Q: The target is Immunity protein 7 from Streptomycetaceae: MFEYHGWINVQESAGAGADDDDFDDGRLREIVEGIERRIREIDSPYLLDLRWMNGQVFVHVGGFPNHRDAEIVGFFQEIGERAPGSYGLLHVRDDEDPARENEVLVIRMVRGRVTEHSEPLLSPCIPLLEDQFEG

The starting antibody Fv, numbered sequentially along each chain, is: VH: EVQLVESGGGLVQPGGSLRLSCAASGFTFSSYIMTWVRQAPGKGLEWVSVIDTGGRTRYADSVKGRFTISRHNSKNTLFLQMNSLRAEDTAVYYCARLNEEGGMDVWGQGTTVTVSS VL: DIQMTQSPSSLSASVGDRVTITCRASQSVFFLLNWYQQKPGKAPKLLIFAADKLHTGAPSRFSGSGSGTDFTLTISSLQPEDFATYYCQQIDFKGRSTFGQGTKLEIK

The predicted pose of the binder on its target:
Amino acid sequence: MFEYHGWINVQESAGAGADDDDFDDGRLREIVEGIERRIREIDSPYLLDLRWMNGQVFVHVGGFPNHRDAEIVGFFQEIGERAPGSYGLLHVRDDEDPARENEVLVIRMVRGRVTEHSEPLLSPCIPLLEDQFEG
Amino acid sequence: EVQLVESGGGLVQPGGSLRLSCAASGFTFSSYIMTWVRQAPGKGLEWVSVIDTGGRTRYADSVKGRFTISRHNSKNTLFLQMNSLRAEDTAVYYCARLNEEGGMDVWGQGTTVTVSS
Amino acid sequence: DIQMTQSPSSLSASVGDRVTITCRASQSVFFLLNWYQQKPGKAPKLLIFAADKLHTGAPSRFSGSGSGTDFTLTISSLQPEDFATYYCQQIDFKGRSTFGQGTKLEIK
């Protein structure tokens, strides 16, 4: 099983939106057009969505396929490369990865750069704790 | 109820100044992008200016350098300072609120600005 | 600069007719396209936002469609109270916008 949930705040450059700047809109429009094209190409049966929310451009992803979806993980990184001001998180549970089968991986984007972290607050392997506790 | 009420319109000579106010009620003002839209007599709608929740501003080219949008979040008030007014600035001025997806979902009733000698 | 062109500039139709108004952008505005109704002497009212989402309180006979550069507002069965001027409006990612010239709808 491969479970993923994530979001990206899409920004064309670090410090984007500080000024009234018409050519900044042009660059962001190009990036968003590219993202829309990639979303159509991926044609995911799960959540893969781009929208404007309160003056921000967001991409949201979420799914639970039977096997690892390398295209979604690659897409997350691709957005960072296209939009180097972007921030976001992608939470992944992959029970087919022997190194990480019992943990939630957090893929963090800061200024378009992606790094991997372990989720410290949630484990996918604690489904019975609330039912079995006898003080 | 959600409501916007404009004030400050009037008759002014070319080159003069006016300050428009928009009083907001019934919603969390600081959470919304706010905008000014104008309509000259017998004409269509023209966007004037926008201010986002972080205070960043944008202007139509026709008013850039002459108009200043601002907001006072603790007073639930949006402002438009209009300087160097011209005859073509004659219009009804509306304030409006943007919903989360960019629709102007609440409008005031408008305030009339007439620039005439 | 993005130009928004509405067609037609005016039309007359009978109660019960299906009415279609179109809006074309000079370049892609994605789904960031809104429709407004304005009656004489009144502020505009939002009908449709994000190309196809019906605003709360707008009648279900109104619908929007399109993406990119070509958009359509449809009234499925025209009512007497739909006499108004209709505007399309694009909004960019920084909150700047452009309105179409308007379409005046007259009911026979």

A: Every structure and binding effect described here is computed, not measured.

Q: The first trial is K to R at VL position 94 in CDR-L3, where the lysine forms a salt bridge with the target's E12. If built, would this variant bind better than the starting design, our initial template?

A: Probably not; they are predicted to be about even, so the template stays. Arginine keeps the bridge, hydrogen-bonds to the target's Q11 and lies against F23 and L28. Either positive side chain seems to serve, and the added contacts bring no clear gain.

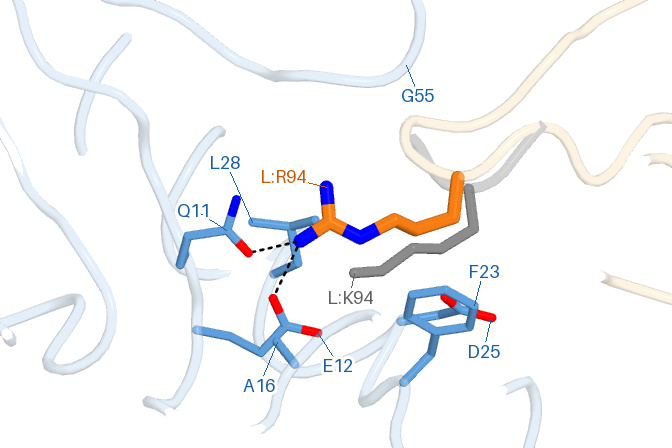
K to R at VL 94 near the target's Q11, E12, F23 and L28, with the old side chain gray, the new one orange and target residues blue. Throughout, dashed lines are the polar contacts of just the one model drawn; some don't hold up in repeat predictions, and the text doesn't count them.

Q: Next is R to K at VH position 56 in CDR-H2. The arginine rests on the target's G17 and hydrogen-bonds to its backbone. Is predicted binding improved?

A: No, it is on a par, and the template stays. Lysine leaves G17 and only grazes the target's D21, which suggests the G17 contact contributes little.

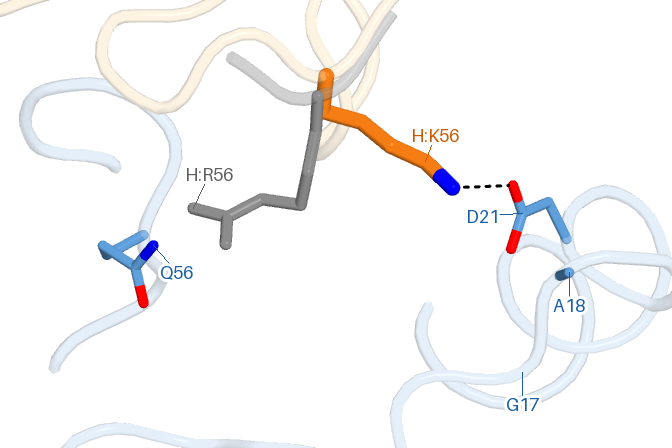
R to K at VH 56, with the target's G17, A18 and D21.

Q: VH R58, also in CDR-H2, brushes the target's D19, D20 and D21. Should I expect R to Y at position 58 to leave binding intact, or change it?

A: Expect a change for the worse, so arginine stays. Tyrosine finds no lasting contact. A positive charge probably helps beside this acidic stretch even without close pairing.

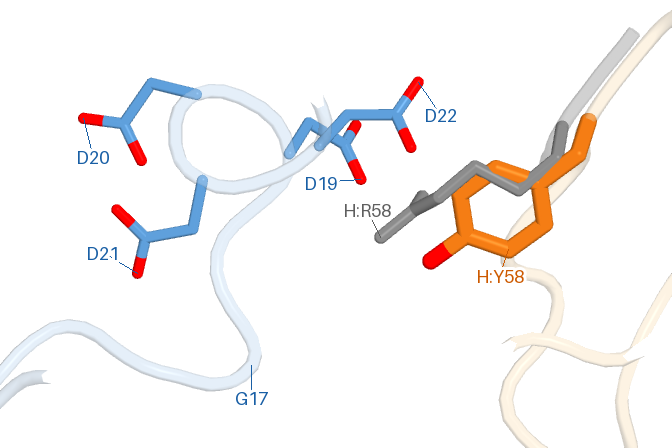
R to Y at VH 58, with the target's D19, D20 and D21.

Q: Take F to L at VL position 93 in CDR-L3. The phenylalanine sits against the target's L28, R29, V32, W52 and V57, with a backbone hydrogen bond to W52. Would this variant outdo the template?

A: Most likely, yes: it is predicted to bind better and becomes the template. Leucine keeps L28, V32, V57 and the backbone bond, while giving up side-chain packing on R29 and W52. The smaller, flexible side chain may fit more easily into this hydrophobic patch between helix and strand.

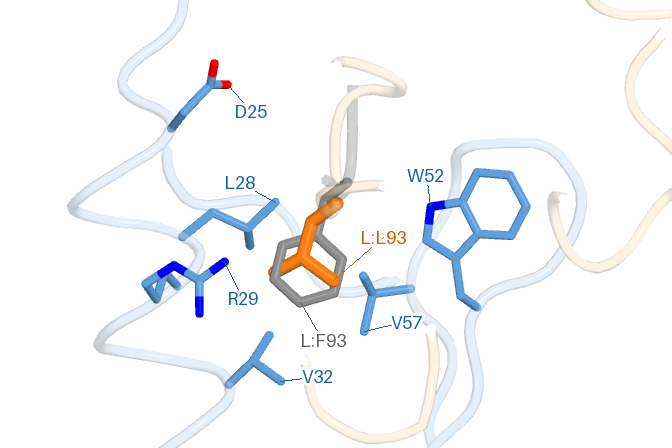
F to L at VL 93, with the target's L28, V32, W52 and V57.

Q: This trial combines N to D at VH position 99, E to D at VH 101, F to N at VL 30 and I to V at VL 91. In CDR-H3, N99 grazes the target's N54 and E101 grazes W52. VL F30 covers the target's R29, V32, E33 and E36, and VL I91 rests on W52. Does computed binding improve?

A: No, it declines sharply, and the template stays. No reliable binding arrangement emerges, so there are no new contacts to read. Lost hydrophobic packing is a plausible cause, but no single substitution can be blamed.

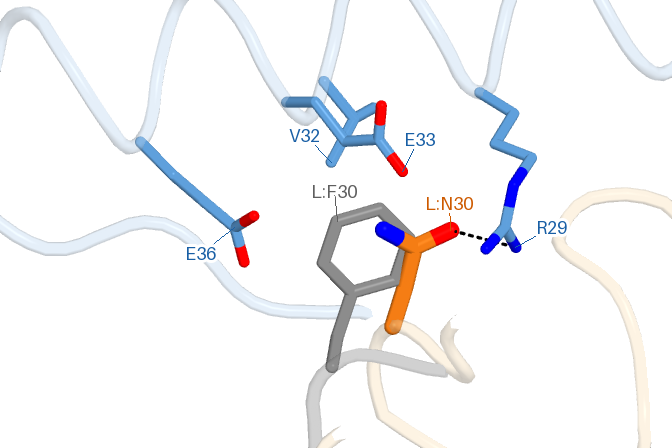
F to N at VL 30, with the target's R29, V32, E33 and E36.

Q: VL D92 in CDR-L3 lies close to the target's D25, another negative charge. Should I expect D to E at position 92 to affect binding?

A: Yes, the predicted change is for the better, and this becomes the template. Glutamate is still near D25, but its extra length likely lets it reach the salt bridge it now forms with the target's R29. VH R58 also pairs with D25, which may contribute.

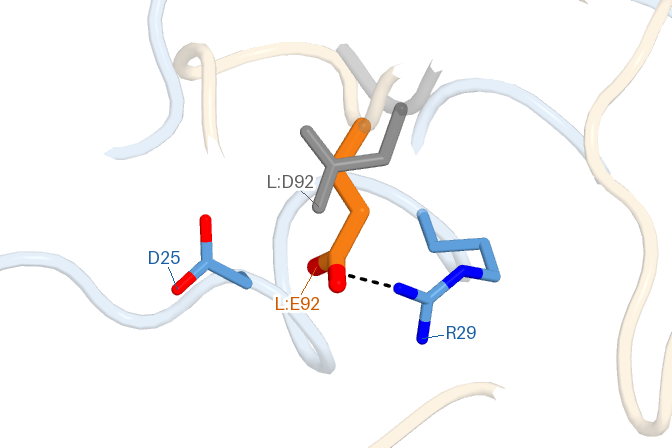
D to E at VL 92, with the target's D25 and R29.

Q: Now E to D at VH position 101 comes with E to L at VL 92, L to F at VL 93 and K to Q at VL 94. On the target, VH E101 skims W52, VL E92 pairs with R29 near D25, and VL L93 holds L28, V32, V57 and W52. VL K94 by now touches Q11, F23 and L28 as well as E12. Would this variant beat the template?

A: Probably not; it is predicted to fall far short, so nothing carries forward. The model cannot place it with confidence. It removes charges that paired with R29 and E12 and undoes the favorable leucine at 93, though the share of each substitution is unknown.

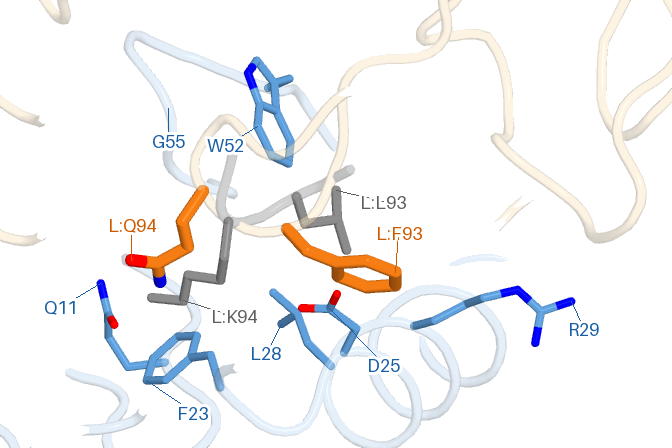
L to F at VL 93 and K to Q at VL 94, with the target's Q11, F23, L28 and W52.

Q: Consider F to L at VL position 30 in CDR-L1, where the ring spans the target's helix at R29, V32, E33 and E36. Is predicted binding any better?

A: No, it is about level, and phenylalanine stays. Leucine retains only R29 and V32, while neighboring VL F31 also reaches V32. Covering that part of the helix seems sufficient, with no need for an aromatic ring.

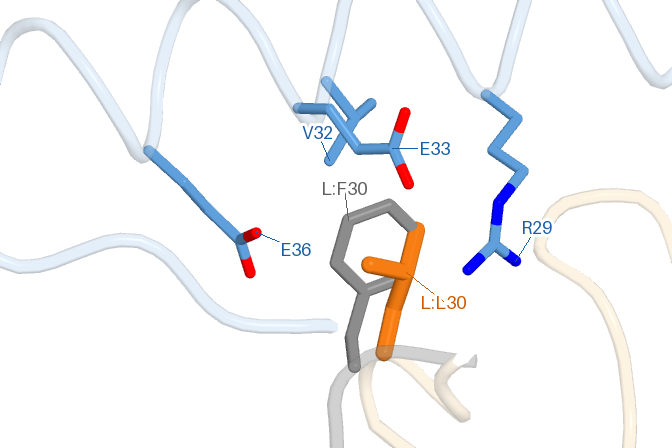
F to L at VL 30, with the target's R29, V32, E33 and E36.

Q: VH G102 in CDR-H3 has only a glancing contact with the target's W52. Should I expect G to T at position 102 to leave binding intact?

A: No, expect it to become much worse, so glycine stays. No trustworthy complex is predicted, leaving the cause uncertain. A branched side chain may crowd W52, or the loop may need a backbone shape that glycine allows.

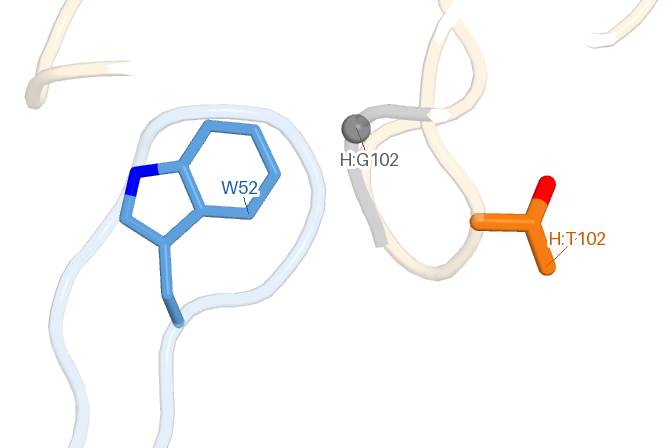
G to T at VH 102, laid onto the earlier design's pose, with the target's W52.

Q: VL L32 in CDR-L1 presses against the target's W52. With L to N at position 32, would the variant bind better than the template?

A: Probably not; it is predicted to be far weaker, and leucine stays. Asparagine hardly reaches W52, and VL K94 loses its bridge to the target's E12. A polar amide is probably a poor cover for the broad, largely nonpolar tryptophan ring.

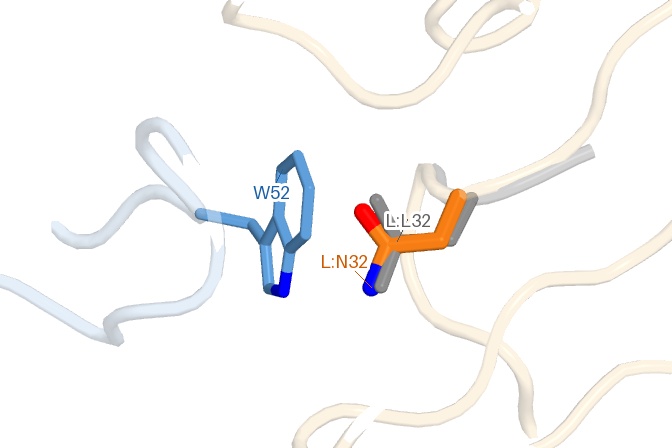
L to N at VL 32, with the target's W52.

Q: Next is I to L at VH position 33 in CDR-H1, where isoleucine leans on the target's N54. Does computed binding improve?

A: No, it is much the same, and the template stays. Leucine leans on N54 too, so the exact shape here seems to matter little.

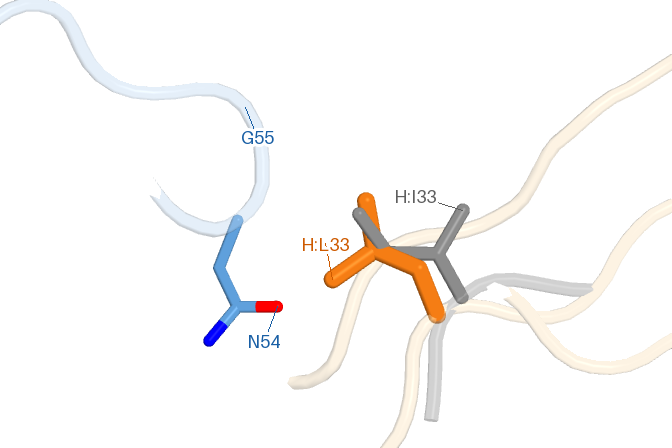
I to L at VH 33, with the target's N54 and G55.

Q: In the current template, VH R58 lies against the target's D20 and F23 and forms salt bridges with D20 and D25. Should I expect R to F at position 58 to change binding?

A: Yes, for the worse by prediction, so arginine stays. Phenylalanine preserves the packing on D20 and F23 but cannot form the bridges. As with tyrosine, a ring apparently cannot replace the charge.

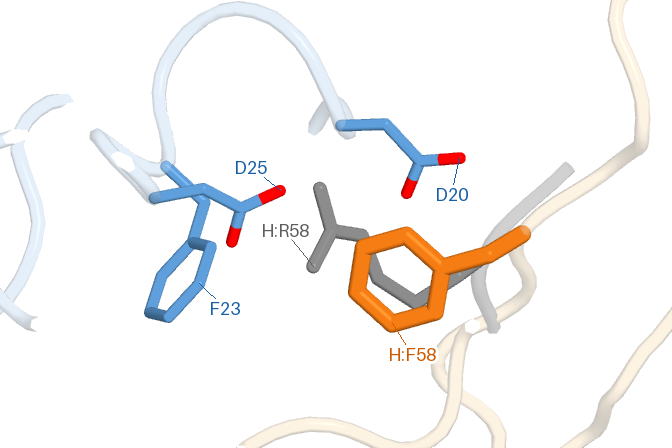
R to F at VH 58, with the target's D20, F23 and D25.

Q: This trial joins I to T at VH position 33, Y to S at VH 59, S to K at VL 28 and K to R at VL 94. On the target, VH I33 touches N54, VH Y59 rests on D20, and VL S28 skims R29 and E33. VL K94 engages Q11, E12, F23 and L28. Would this variant beat the template?

A: Most likely, yes: predicted binding improves, and all four substitutions enter the template. VH T33 has no persistent contact, while VH S59 makes a backbone hydrogen bond to the target's D20. VL K28 makes one to R29 and forms a salt bridge with E36, though it nears the like-charged R40. VL R94 keeps E12, F23 and L28 and hydrogen-bonds to the backbone of V10 and G55.

These polar contacts may explain the gain, but no substitution can take sole credit. Arginine at 94 made little difference alone in an earlier template.

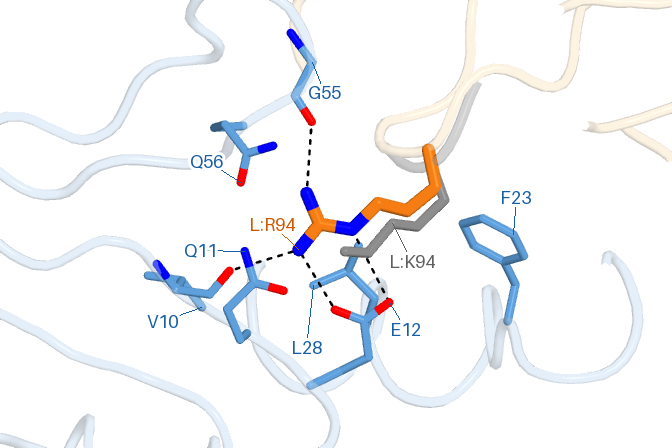
K to R at VL 94, with the target's V10, E12, F23, L28 and G55.

Q: Take R to P at VH position 58, where arginine still touches the target's F23 and pairs with D20 and D25. Is predicted binding improved?

A: No, it declines, and the template stays. Proline makes no stable contact, and VH S59 and VH K64 lose their hold on the target's D20. Lost charge is the likely thread through all the replacements at 58, and proline may also distort the backbone.

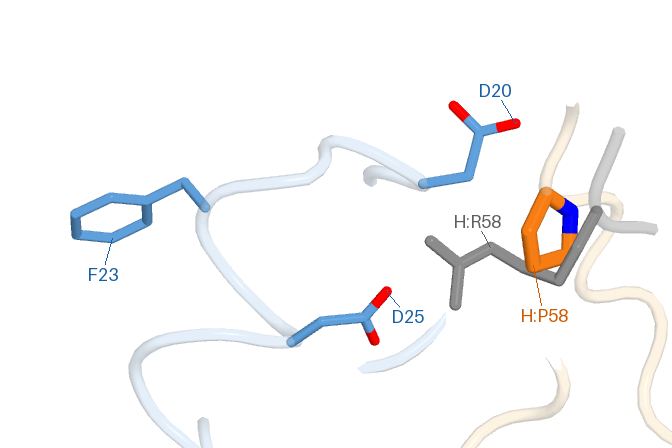
R to P at VH 58, with the target's D20, F23 and D25.

Q: Which design is best overall?

A: The one carrying T33 and S59 in VH, and K28, E92, L93 and R94 in VL. Its modelled interface is confident, and it is predicted to bind far better than the start: VH: EVQLVESGGGLVQPGGSLRLSCAASGFTFSSYTMTWVRQAPGKGLEWVSVIDTGGRTRSADSVKGRFTISRHNSKNTLFLQMNSLRAEDTAVYYCARLNEEGGMDVWGQGTTVTVSS VL: DIQMTQSPSSLSASVGDRVTITCRASQKVFFLLNWYQQKPGKAPKLLIFAADKLHTGAPSRFSGSGSGTDFTLTISSLQPEDFATYYCQQIELRGRSTFGQGTKLEIK

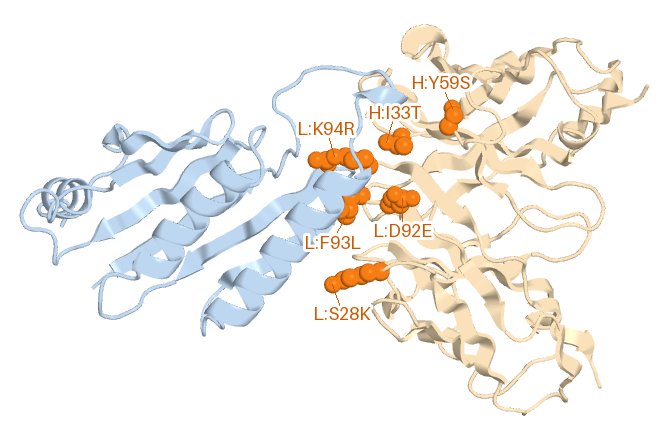
The whole final complex, with the target pale blue, the binder pale orange and side chains that differ from the start as orange spheres.

Q: What does this target want from a binder?

A: The predictions favor hydrophobic side chains over its L28, V32, W52 and V57. Leucine at VL 32 covers W52, leucine suits VL 93 better than phenylalanine, and either works at VL 30.

They also favor positive charge facing the target's acidic residues: arginine at VH 58 for D20 and D25, and lysine or arginine at VL 94 for E12. Lysine at VL 28, facing E36, has support only in combination. Glutamate is preferred to aspartate at VL 92, although its bridge to R29 is absent from the final model. VH 33 and VH 56 tolerate the similar side chains tried there.

The predictions argue against asparagine at VL 32, aromatic rings or proline at VH 58, and threonine in place of glycine at VH 102, where even a lightly contacting residue appears hard to replace.